# Mutating a minibinder against a MarR family regulator

The target is a MarR family winged helix-turn-helix transcriptional regulator from *Methylobacterium*.

Target sequence: MPEDDTPLVNPMEARLGYQLRRASAALMAGLAEALVPLDLRITEATVLMVLAENRNATQSALGRLLGIKRANMAPLVARLAARGLIDRAPVDRRSHGLHLTREGERLAAAAFRATAEYDGRFFGGDPDPEELRARLQVLWGAGAPEDGDE

Starting binder sequence: QTRLERIEELFRQFKEEVPQSRINLGEEAESIAESGDGDEEDKEEQLAAVKQAAKDEKQRLLRKFKRAVAAQ

In silico complex, binder last:
């Protein structure tokens, strides 16, 4: 039989979940590239930007906020400390918070600008980006009802 | 400023940055040890991360230096 040159079909393309997964992967690749000049991984940039808005957050609270396991937080924090971007300070007699150094603040601001610029380009073709943001937030749980913790 | 002078300046910066990273990590290790609330397993994990970070940061600084020299 002759070789068949029929194009392949991916039936998952009809699924919005598949489209979201592919778009997310593309976005994450672009964010990583935007951070190359700053020599930051995405998770490092995220921690710096979160600390710019949340002074004295503990390492455990950051891990919970960002969904990062404790074993992965320790090396992340150590890398940022090595670069002189964060340090620890007592919050009370028993715990330490993390905060940005002056260089950490500078790099957090640069990371915010680089990622915001890329985000604007990635979504720049959307006719109503605020409406898209609202729909996406519903999907990942912004405004999701709180379950009772007993 | 000649190419050689720029490279010598970059090397001086590299030589300053490696010891500074060790100072930063020494301060981090002291803060970990001074915490009154961690258990010993958590402290051991954090201190192991500090030791690995010293190696990682030296490699990052070396790559940064090499890229800067290549751009000259």

Every structure and binding outcome described here comes from computational prediction, not from measurement.

## Round 1: E34L

The binder mutation E34L is predicted to diminish binding greatly relative to the starting design, our initial reference. Glu34, in binder helix 1, only grazes target His96, and leucine makes no lasting contact. So small a change in contacts does not explain the loss.

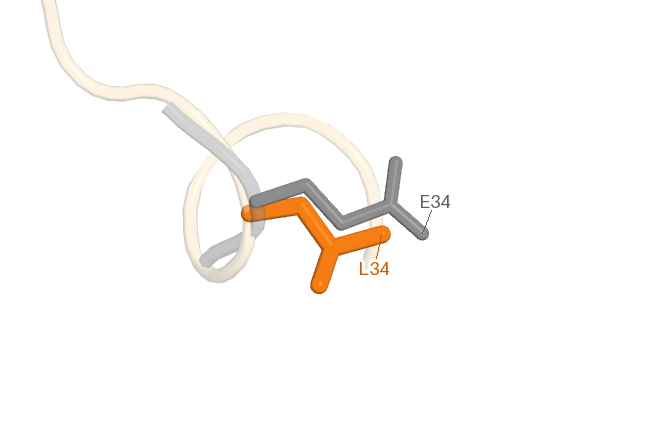
E34L, with the old side chain gray and the new one orange; target residues, blue in close-ups, are too distant to be drawn here. Throughout, dashed lines are the polar contacts of just the one model drawn; only those that persist from model to model count as bonds in the text.

## Round 2: D37Y/Q46W

D37Y/Q46W underperforms badly in silico. In the reference, the binder's loop residue Asp37 lightly touches target Arg94, while Gln46 in helix 2 hydrogen-bonds to target Arg88. The variant cannot be placed reliably on the target. Tryptophan may be too bulky at position 46, but either mutation could be responsible.

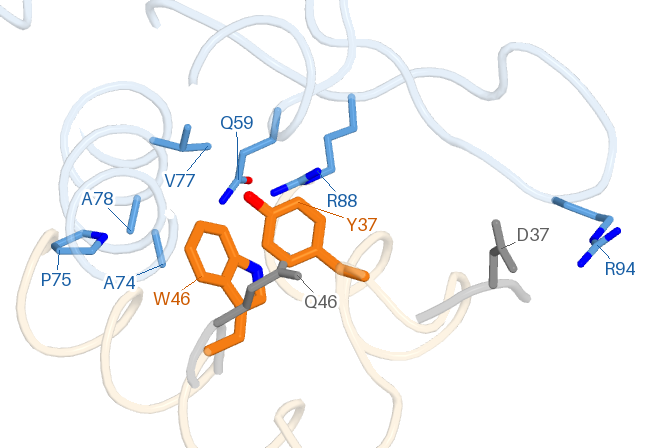
D37Y/Q46W laid onto the reference pose, with target Gln59, Ala74, Pro75, Arg88 and Arg94 among the residues drawn.

## Round 3: N24S

With N24S, predicted binding is much weaker. Asn24 in binder helix 1 rests against target Ala82 and hydrogen-bonds to its backbone, whereas the variant has no dependable pose. Serine can also donate a hydrogen bond, but it is shorter and plausibly cannot reach.

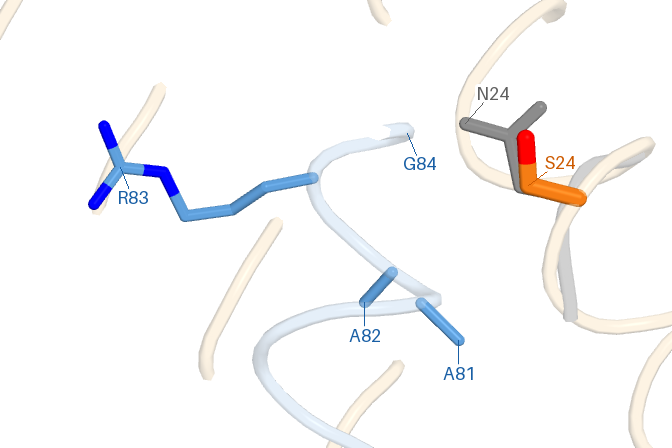
N24S beside target Ala81, Ala82, Arg83 and Gly84.

## Round 4: D42E/E57L

The pair D42E/E57L is predicted to diminish binding sharply. Both positions lie in binder helix 2, where Asp42 forms a salt bridge with target Arg70 and Glu57 lies against target Ala82 and Arg83. One mutation lengthens an acidic side chain and the other removes a charge. The resulting pose is uncertain, and this round cannot separate their effects.

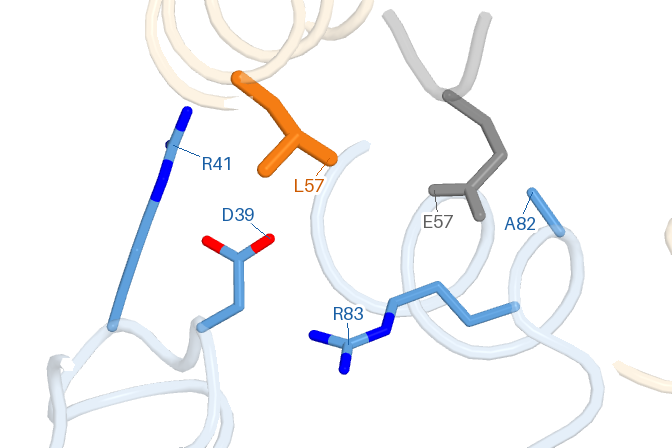
E57L from the double mutant, overlaid on the reference pose near target Asp39, Arg41, Ala82 and Arg83.

## Round 5: S21T

S21T underperforms the reference by a wide margin in silico. Position 21 in binder helix 1 just brushes target Ala82 both before and after, so the contacts offer no explanation. Threonine's branched side chain generally suits helices poorly, though its role here is a guess.

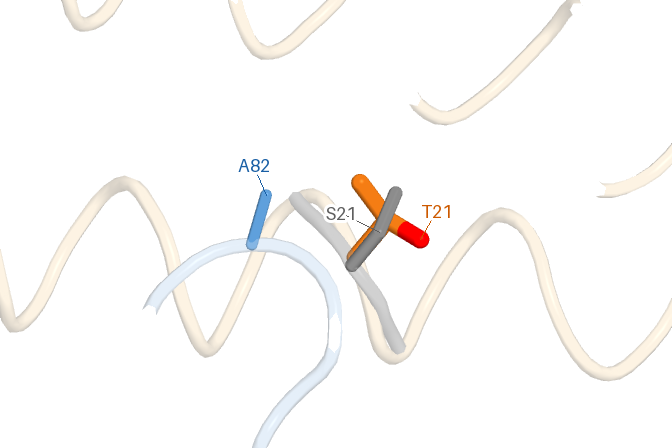
S21T next to target Ala82.

## Round 6: Q46F/E57Q

Q46F/E57Q gives far weaker predicted binding. In binder helix 2, phenylalanine cannot make Gln46's hydrogen bond to target Arg88, and glutamine neutralizes position 57 beside the positive target Arg83. No trustworthy pose emerges, and the aromatic bulk, the lost charge or both could matter.

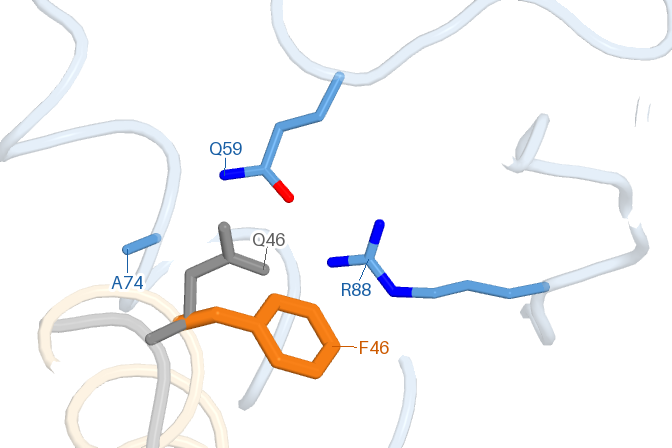
Q46F superimposed on the reference pose, with target Gln59, Ala74 and Arg88.

## Round 7: S21W/I32E

For S21W/I32E, predicted binding is much weaker. Ser21 and Ile32 in binder helix 1 make only glancing contact with target Ala82 and Arg88, respectively, and the variant finds no convincing placement. Those marginal contacts explain little. Adding a large ring, or swapping a hydrophobic residue for a charged one, might disturb the binder's own packing.

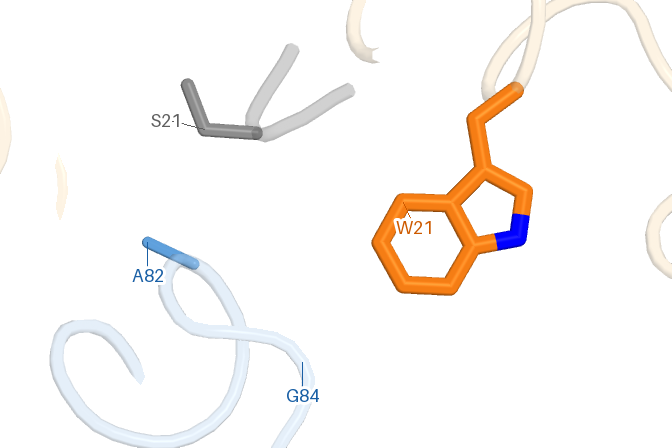
S21W laid onto the reference pose near target Ala82 and Gly84.

## Round 8: E57L

On its own, E57L is predicted to diminish binding severely. Binder Glu57 sits against target Ala82 and Arg83, and with leucine the pose becomes unreliable. Leucine could offer nonpolar contact, so the likely missing ingredient is polarity or negative charge beside the arginine. This mutation could account for round 4, leaving the effect of D42E unknown.

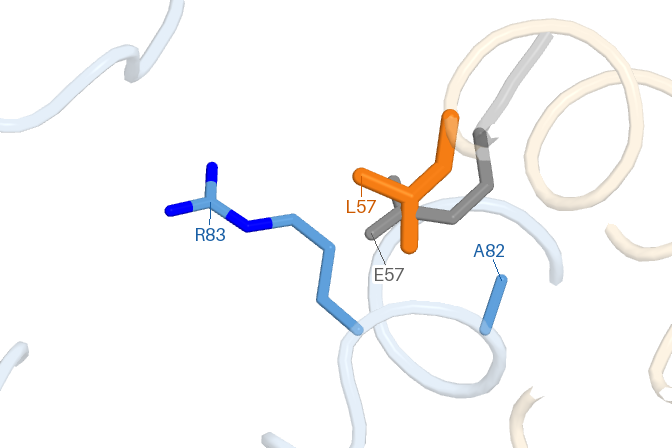
E57L overlaid on the reference pose, with target Ala82 and Arg83.

## Round 9: E27K/E45M

E27K/E45M outperforms the starting design in silico and becomes the reference. In binder helix 2, Glu45 touches only target Ala71, whereas Met45 spreads across target Arg70, Ala71 and Ala74. Flexible, nonpolar methionine suits alanine methyl groups and the hydrocarbon stem of arginine.

Position 27 in binder helix 1 has no persistent target contact with either side chain. E45M is therefore the more obvious explanation, but neither mutation is tested alone, so the gain belongs to the pair.

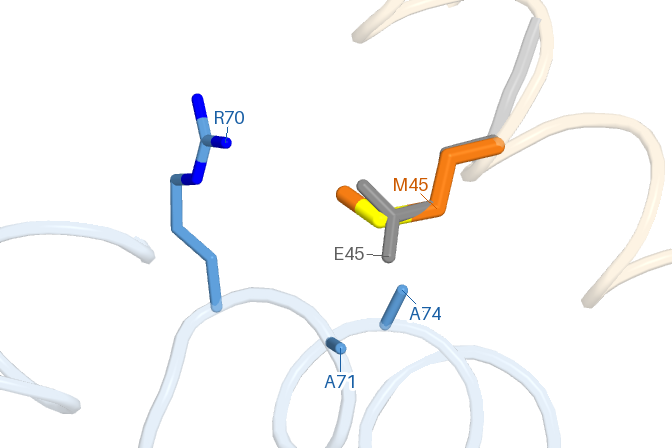
E45M with target Arg70, Ala71 and Ala74.

## Round 10: Q46F

Added to the new reference, Q46F makes predicted binding far weaker. Binder position 46 trades its hydrogen bond with target Arg88 for packing against target Ala74. Every aromatic variant tried here fares poorly, suggesting that the site prefers a slimmer, polar side chain. A new hydrophobic contact does not guarantee a gain.

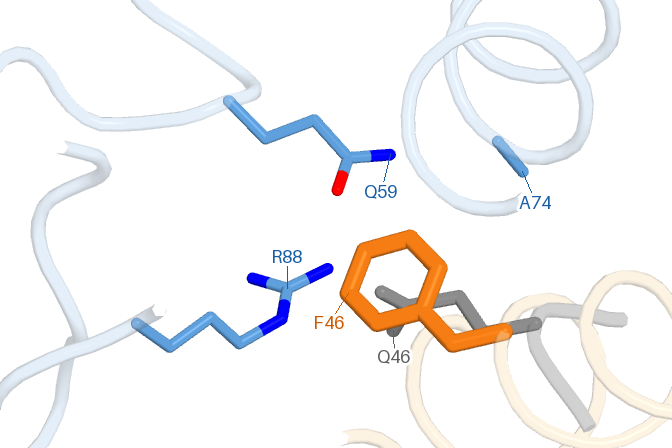
Q46F among target Gln59, Ala74 and Arg88.

## Round 11: E28K/R60I

E28K/R60I underperforms heavily in silico. In the reference, binder Glu28 in helix 1 forms a salt bridge with target Arg88, and binder Arg60 in helix 2 forms one with target Asp39. The variant's pose is unresolved. Lysine may repel target Arg88, and isoleucine cannot pair with target Asp39, but the loss cannot be assigned to either alone.

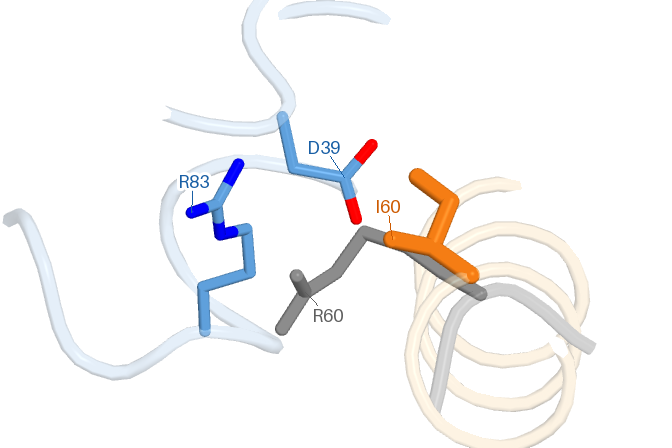
R60I superimposed on the reference pose beside target Asp39 and Arg83.

## Round 12: E34T

E34T leaves predicted binding essentially unchanged and is not kept. Like glutamate, threonine at binder position 34 only skims target His96. Meanwhile, binder Gln46 shifts its hydrogen bond from target Arg88 to target Gln59, suggesting that its partner can vary. Threonine's polarity might explain the contrast with leucine in round 1, although the references differ.

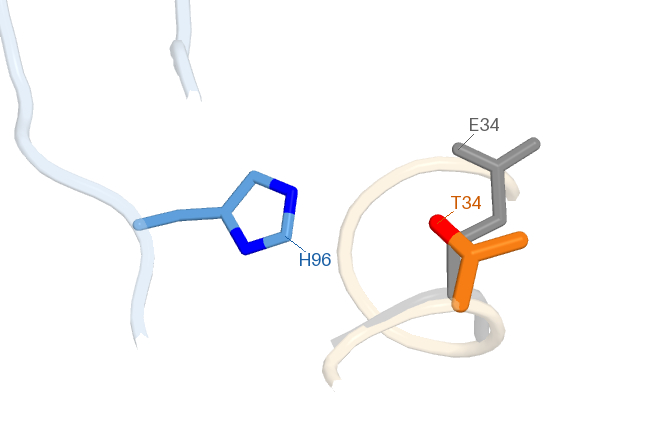
E34T near target His96.

## Round 13: S21L/V50L

S21L/V50L performs on a par with the reference in silico, so neither mutation is carried forward. Faint contacts become fuller ones, with Leu21 in binder helix 1 against target Ala82 and Leu50 in helix 2 against target Ala78. Binder Lys27 also gains a salt bridge to target Asp87, while binder Asp37 loses contact with target Ser95. These changes may offset one another or simply matter little.

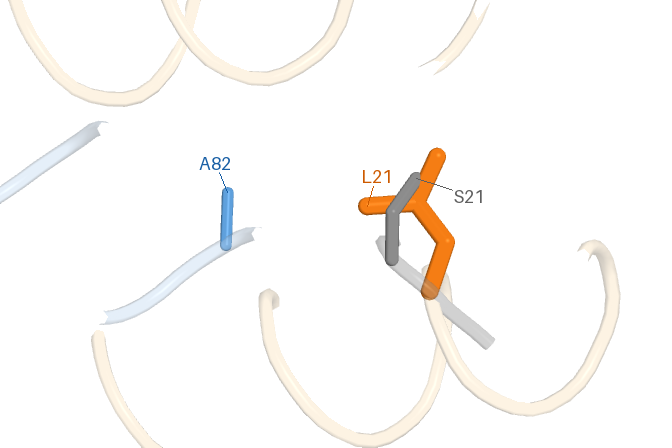
S21L beside target Ala82.

## Round 14: E28L

E28L is predicted to boost binding and joins E27K/E45M in the reference. Binder position 28 gives up its salt bridge to target Arg88, but leucine still lies against that arginine and target Ala81, and now reaches target Ala78. Binder Leu25 also gains contact with Ala78, and binder Ser31 gains hydrogen bonds to Arg88, including through backbone.

In exchange, binder Gln46 loses its hydrogen bond to target Arg88, and binder Asp37 loses its backbone hydrogen bond to target Arg94 and its contact with target Ser95. Covering the alanine-rich surface, together with the rearranged hydrogen bonds, appears to outweigh these losses.

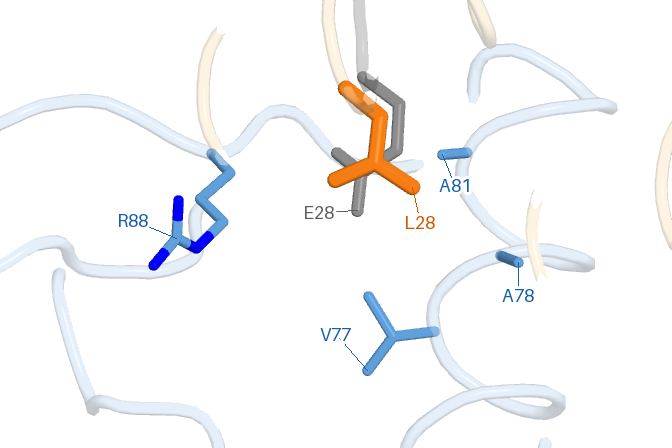
E28L with target Val77, Ala78, Ala81 and Arg88.

## Round 15: G26A

With G26A, predicted binding stays about the same, and the reference stands. Neither glycine nor alanine at this position in binder helix 1 makes a stable target contact. Alanine usually favors helices more than glycine does, but no benefit shows here.

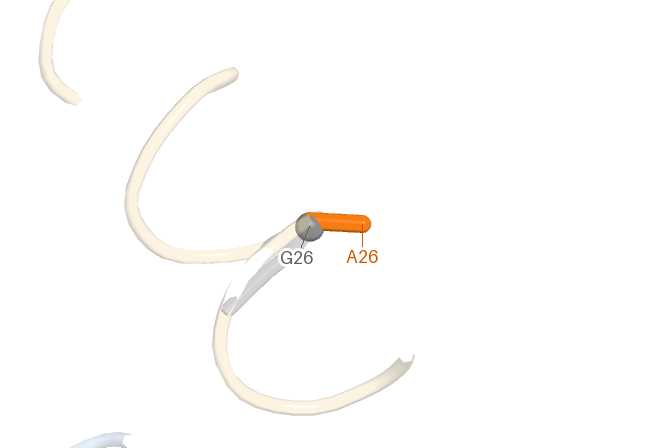
G26A, with no target residue near enough to be drawn.

## Round 16: V50R/A53V

V50R/A53V is predicted to diminish binding greatly. In binder helix 2, Val50 grazes target Ala78 and Ala53 sits directly against it. The variant has no reliable pose. Arginine may bring charge onto a nonpolar patch, or valine may crowd a close fit, but their effects are not separated.

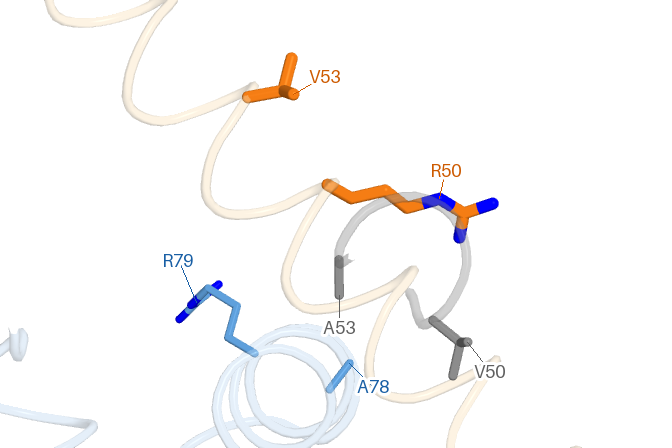
V50R/A53V laid onto the reference pose, with target Ala78 and Arg79.

## The final design

The best design is the round 14 variant, carrying E27K/E28L/E45M. Its predicted binding is much stronger than that of the starting design, and its interface is modelled with confidence.

Final binder sequence: QTRLERIEELFRQFKEEVPQSRINLGKLAESIAESGDGDEEDKEMQLAAVKQAAKDEKQRLLRKFKRAVAAQ

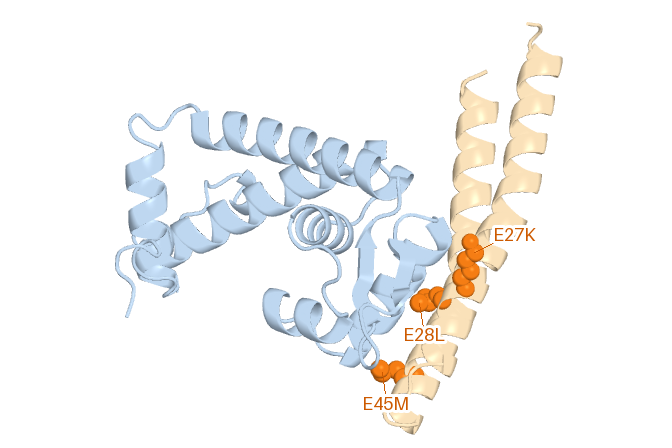
The whole final complex, with the target pale blue, the binder pale orange and the side chains changed by E27K/E28L/E45M as orange spheres.

## What this target wants from a binder

The predictions favor nonpolar coverage of the target's alanine-rich helical surface. From binder helix 1, Leu25 and Leu28 together cover target Ala78, Ala81 and Ala82. From helix 2, Met45, introduced alongside Lys27, meets target Arg70 and Ala71, while the small Ala49 fits against target Ala74 and Pro75, and Ala53 against target Ala78.

Around this patch, they favor polar side chains of suitable reach and charge. Binder Asn24 hydrogen-bonds to the backbone of target Ala82, and binder Ser31 and Ser35 to target Arg88. Binder Asp42 and Arg60 pair with target Arg70 and Asp39, respectively, although neither is mutated alone. Binder Glu57 lies beside target Arg83.

On the binder, the predictions argue most directly against serine at 24, phenylalanine at 46 and leucine at 57. They also disfavor S21T and E34L, so even marginal positions deserve care. The cases against positive charge at 28 or 50 and extra bulk at 53 rest only on paired mutations. A salt bridge, however, need not always be preserved: at binder position 28, the predictions prefer a leucine that covers more of the target's nonpolar surface.